Engineer: The target is a DUF3764 domain-containing protein from Alphaproteobacteria: MIATFSFKISNSFDEWAAFYDNDISEKKDLLESLSIKPMFRASNVDAPDEVIICWETPNREIIEEFMAQNEANIAQSGHIIESTTLKFFQHS

The starting antibody Fv, numbered sequentially along each chain, is: VH: QVQLVESGGNVVQPGRSLRLSCTASGFTFSDSPMHWVRQAPDKGLEWVAIIFKDDGFRFYADSVKGRFTISRDNSKDTLYLQMNSLRAEDTAVYYCAKDMQEKSVLSGMDVWGQGTTVTVSS VL: DIQMTQSPSTLSASVGDRVTITCRASQSVDDKLAWYQQKPGKAPKLLIYKASTLQSGVPSRFSGSGSGTEFTLTISGLQPDDFATYYCQQYYRPITFGQGTKVEIK

Analyst: Every structure and change in binding here is a prediction, not a measurement.

Engineer: Take VH F52I/R58Q/V105Q. F52 lies against target L30, S33 and L34, R58's backbone hydrogen-bonds to target Q69, and V105 meets target E32.

Analyst: The predicted loss is large. The mutant has no reliable docked position, so contacts cannot explain it.

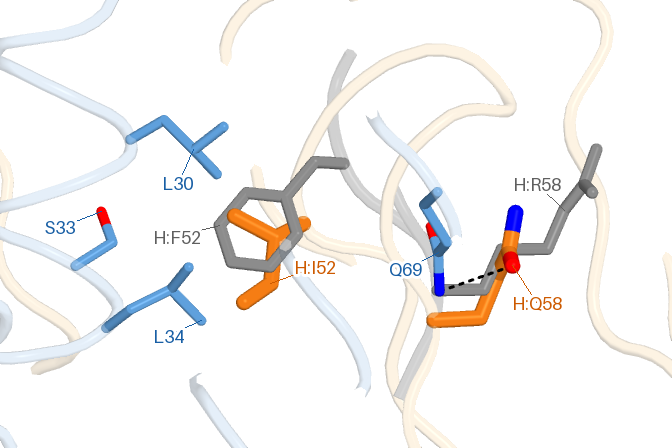
VH F52I/R58Q near target L30, S33, L34 and Q69, with old side chains gray, new ones orange and target residues blue. Throughout, dashed lines are the polar contacts of just the one model drawn; a bond that most other predictions lack is treated as absent in the text.

Engineer: What about VH D54E with VL R93P? D54 has no stable contact, while R93 rests on target P58 and N59.

Analyst: Predicted binding is improved, making this the baseline. E54 still makes no lasting contact, but P93 reaches target I62 and its backbone hydrogen-bonds to N59. A nonpolar ring may suit that spot better than a charge.

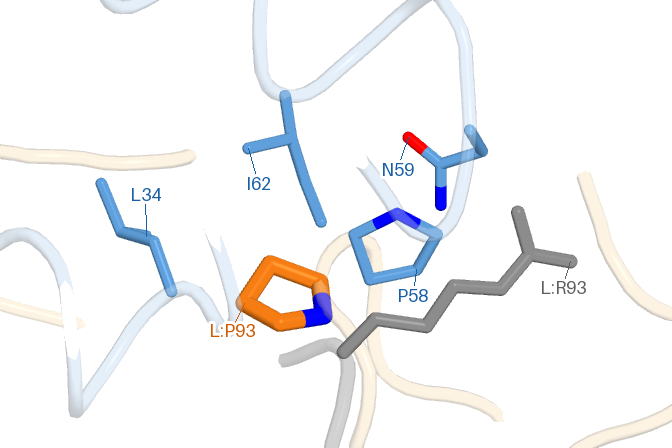
VL R93P beside target L34, P58, N59 and I62.

Engineer: And VH F57L/L106I with VL Y92R? On the target, F57 covers L30, L34, E65, F66 and Q69, L106 grazes S33, and Y92 meets S35 and P58.

Analyst: That is predicted to weaken binding greatly. I106 gains a backbone hydrogen bond to S33, but L57 loses L34 and E65, and R92 loses S35. Removing both rings probably leaves the surface poorly covered.

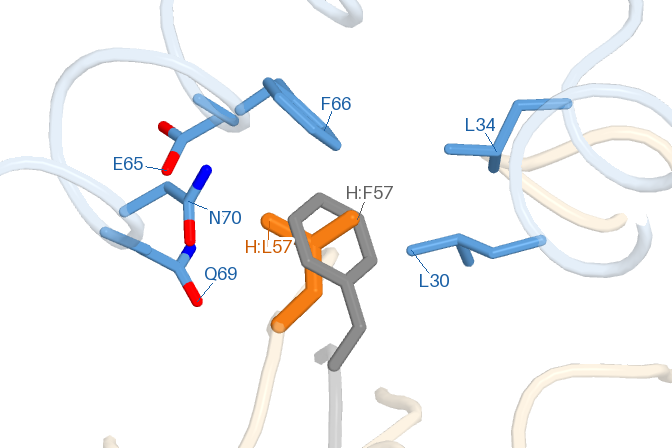
VH F57L near target L30, L34, E65, F66 and Q69.

Engineer: Next is VH F59Y/L106S with VL P94H. F59 touches target E61, I62 and E65, L106 brushes target S33, and P94 meets E61.

Analyst: Predicted binding is sharply reduced. The binder shifts, Y59 trades E61 for target L34, S106's backbone bonds to S33, and H94 only skims E61 and I62. All three replacements add polarity, perhaps where burial makes it costly.

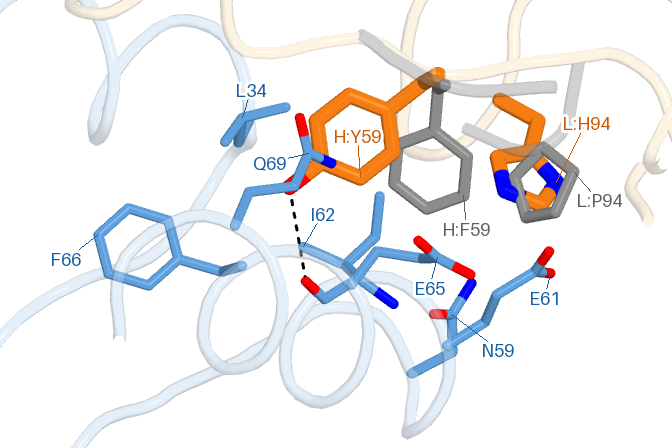
VH F59Y and VL P94H around target L34, E61, I62 and E65.

Engineer: How does VH K53M/F57W/F59Y fare? K53 just reaches target D29, and the two phenylalanines span target L30, L34 and the helix from E61 to Q69.

Analyst: It is predicted to be very harmful. M53 has no lasting contact, W57 loses L34 and E65, and Y59 hydrogen-bonds to I62's backbone. VH K65 loses its salt bridge to target E65. The larger rings may fit poorly.

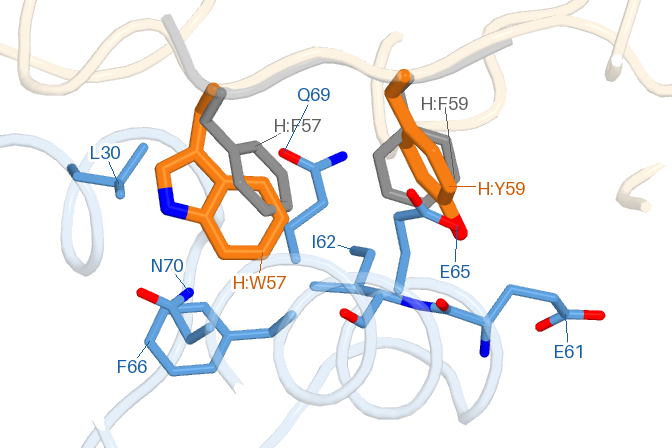
VH F57W/F59Y near target L30, I62, E65, F66 and Q69.

Engineer: Consider VH G56T/S104Y with VL P94N. G56 skims target Q69, S104 makes backbone hydrogen bonds with target S33, and P94 meets target E61.

Analyst: This mutant is predicted to weaken binding. T56 still skims Q69, Y104 leans on target D29 and keeps one bond to S33, and N94 only brushes target N59. Lost backbone pairing and poorer packing may contribute.

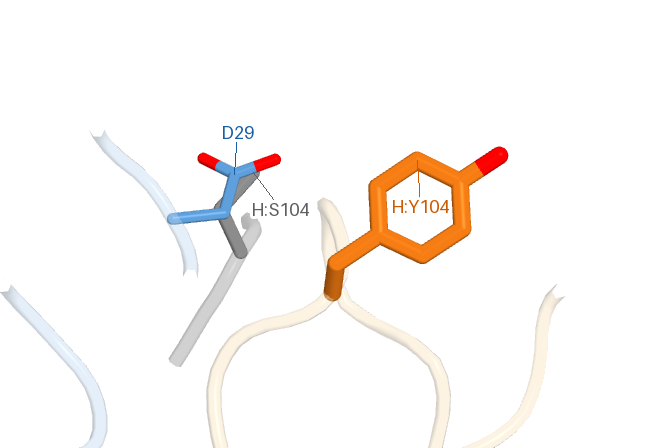
VH S104Y by target D29, with the old binder laid onto the new pose.

Engineer: What of VH F57L/R58G/S104G? F57 covers the patch around target L30 and F66, while R58 and S104 bond through their backbones to target Q69 and S33.

Analyst: Predicted binding is reduced. G58 keeps its bond, but L57 again loses target L34 and E65, and G104 hardly reaches S33. The glycines may also loosen the loops.

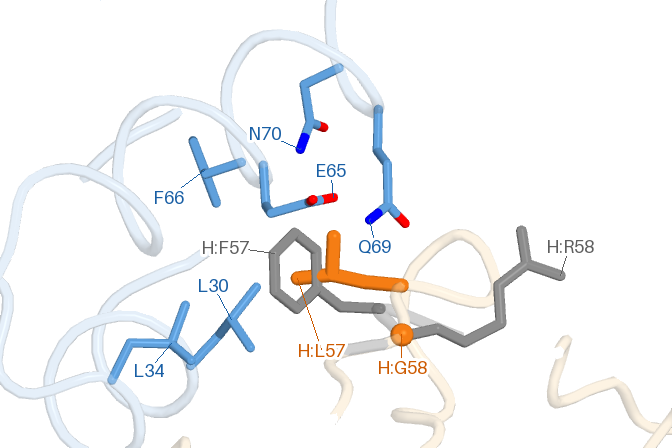
VH F57L/R58G near target L30, L34, E65, F66 and Q69.

Engineer: Then VH K53R/R58H with VL Y92H? K53 grazes target D29, R58's backbone binds target Q69, and Y92 lies against target S35 and P58.

Analyst: Predicted binding is essentially unchanged, so the baseline stays. R53 forms a salt bridge with D29, H58 adds packing and a hydrogen bond to Q69, and H92 loses S35. These effects may cancel, or each may be small.

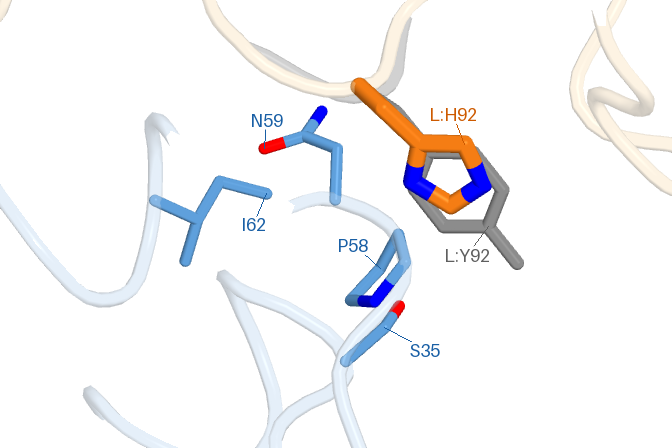
VL Y92H beside target S35, P58, N59 and I62.

Engineer: Take VH S104D with VL Y92F/P93R. On the target, S104 bonds to S33, Y92 meets S35 and P58, and P93 contacts N59 and I62.

Analyst: A large loss is predicted, with no dependable model of the complex. Repulsion between D104 and target D29 is possible, but no contacts confirm it.

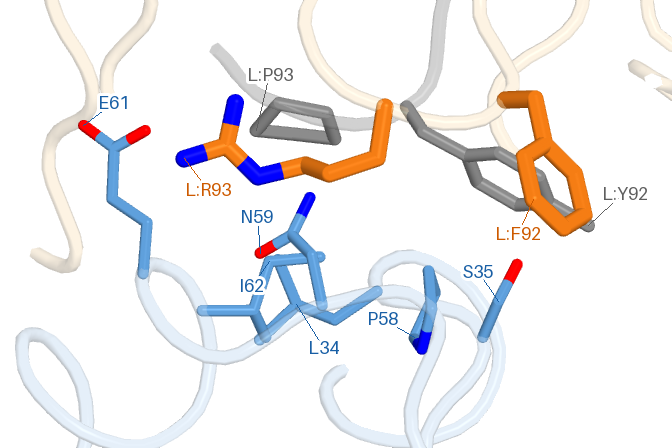
VL Y92F/P93R near target S35, P58, N59 and I62.

Engineer: What about VH P33D/D55E with VL P94F? P33 has no stable contact, D55 brushes target L30, and P94 touches target E61.

Analyst: This is predicted to strengthen binding and becomes the baseline. VH D33 grazes target S33, E55 makes no lasting contact, and VH K53 gains a salt bridge to target D29. F94 covers both E61 and target I62. That hydrophobic contact plausibly helps, though no replacement is isolated.

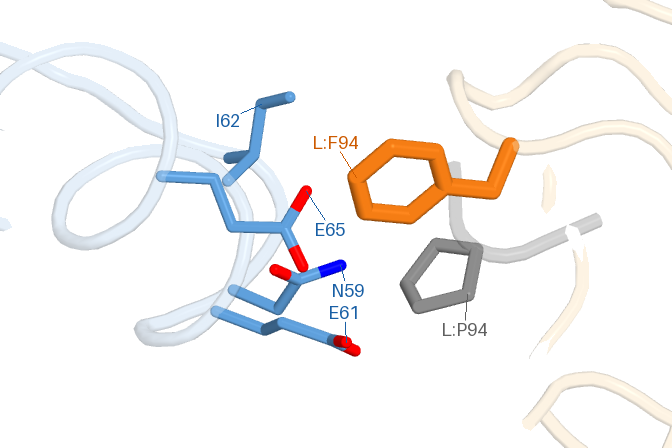
VL P94F beside target N59, E61, I62 and E65.

Engineer: Next is VH F52L/F59Y/S104N. On the target, F52 meets L30, S33 and L34, F59 meets L34, I62 and E65, and S104 now rests on D29.

Analyst: Predicted binding falls steeply. N104 hydrogen-bonds to D29 and Y59 keeps the same neighbors, but L52 scarcely reaches L30 and L34, and VH K53's salt bridge disappears. Leucine probably underfills the space the ring occupied.

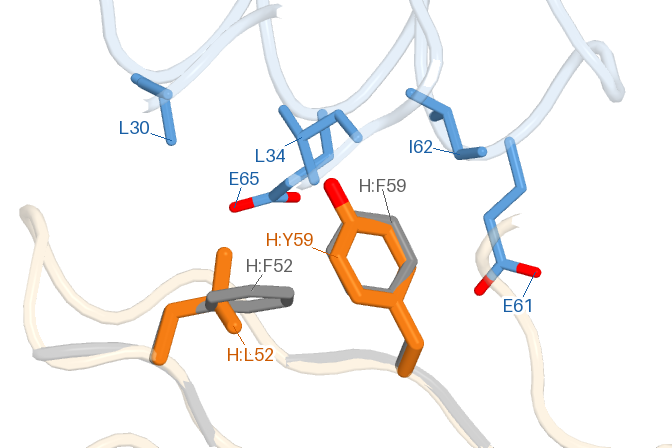
VH F52L/F59Y near target L30, L34, I62 and E65, with the old binder laid onto the new pose.

Engineer: And VH F52W/R58E? F52 sits against target L30, S33 and L34, and R58's backbone binds target Q69.

Analyst: That is predicted to be very harmful, and the binder's placement is uncertain. Tryptophan may be too bulky, or glutamate unwelcome near this acidic surface, but both are conjecture.

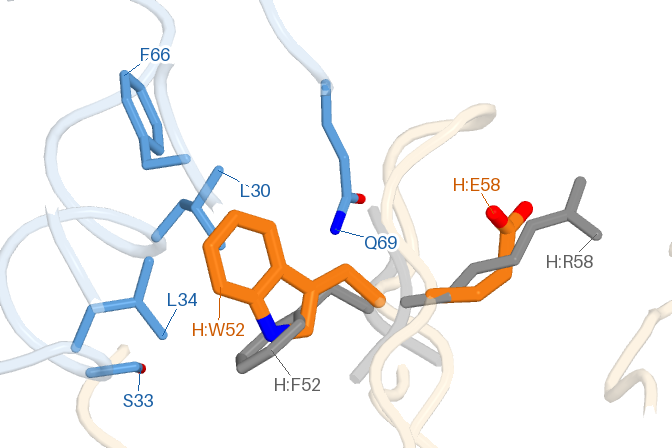
VH F52W/R58E near target L30, L34 and Q69, with the mutant laid onto the earlier design's pose.

Engineer: How about VH F52L with VL Y92Q/P93T? F52 covers target L30, S33 and L34, Y92 borders the target's S35 loop, and P93 touches target L34, P58 and I62.

Analyst: The result is a predicted loss. Q92 hydrogen-bonds to S35, but L52 again makes only glancing contact, and T93 keeps just P58. The polar bonds apparently cannot repay the lost hydrophobic packing.

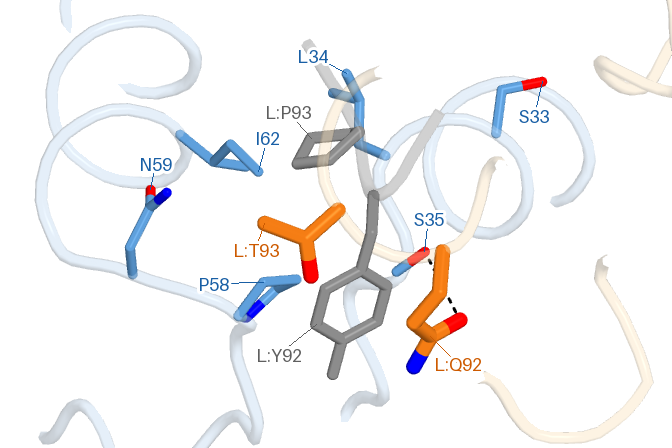
VL Y92Q/P93T near target L34, S35, P58 and I62.

Engineer: Consider VH K53Y with VL P93L/F94L. K53 pairs with target D29, P93 meets target L34, P58 and I62, and F94 meets target E61 and I62.

Analyst: A predicted gain makes this the baseline. Y53 has no stable contact, so the salt bridge appears dispensable. L93 covers P58, N59 and I62, while L94 keeps I62. VH S104 gains target L30 and a backbone bond to S33, and VH E54 no longer sits close to the like-charged D29. Snugger packing and less repulsion may both help.

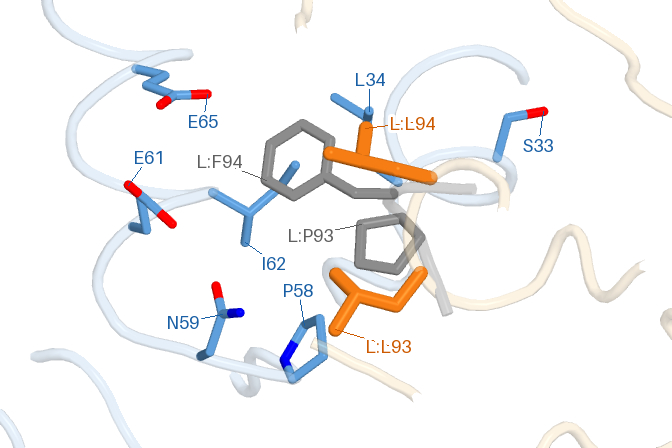
VL P93L/F94L around target P58, N59, E61 and I62.

Engineer: What about VH R58G with VL K32E? R58's backbone bonds to target Q69, and K32 bonds to the backbone of target E32.

Analyst: Predicted binding is greatly reduced. G58 keeps its bond, but VL E32 loses contact, and VH S104 loses target L30 and its S33 bond. The charge reversal probably repels this acidic helix end, though glycine may contribute.

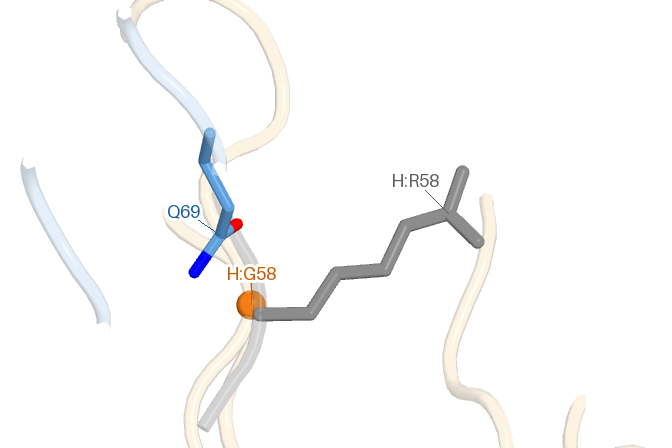
VH R58G beside target Q69.

Engineer: Which design is best overall?

Analyst: The one carrying VH P33D/K53Y/D54E/D55E and VL R93L/P94L, with a confidently modelled interface and much better predicted binding than the start: VH: QVQLVESGGNVVQPGRSLRLSCTASGFTFSDSDMHWVRQAPDKGLEWVAIIFYEEGFRFYADSVKGRFTISRDNSKDTLYLQMNSLRAEDTAVYYCAKDMQEKSVLSGMDVWGQGTTVTVSS VL: DIQMTQSPSTLSASVGDRVTITCRASQSVDDKLAWYQQKPGKAPKLLIYKASTLQSGVPSRFSGSGSGTEFTLTISGLQPDDFATYYCQQYYLLITFGQGTKVEIK

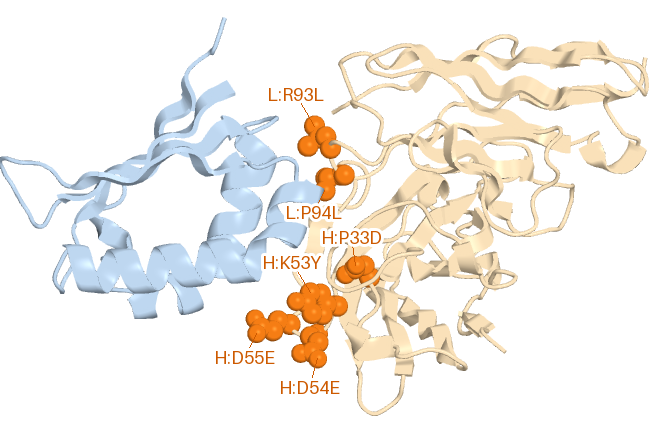
The final complex, with the target pale blue, the binder pale orange and side chains changed from the start as orange spheres.

Engineer: What does this target want from a binder?

Analyst: The predictions favor phenylalanines at VH 52, 57 and 59, covering target L30, L34, I62 and F66, and nonpolar side chains, best as leucines, at VL 93 and 94 against target I62. They favor keeping VH S104 and L106 by target S33, VL Y92 by target S35, and the lysines VL K32 and VH K65 by target E32 and E65. VH 58 bonds to target Q69 through its backbone, and histidine seems tolerated there.

Because replacements come in groups, individual preferences remain inferences. The predictions argue against resizing those three phenylalanines, adding a hydroxyl at VH 59, placing acids at VL 32 or VH 104, and trading hydrophobic coverage for extra hydrogen bonds.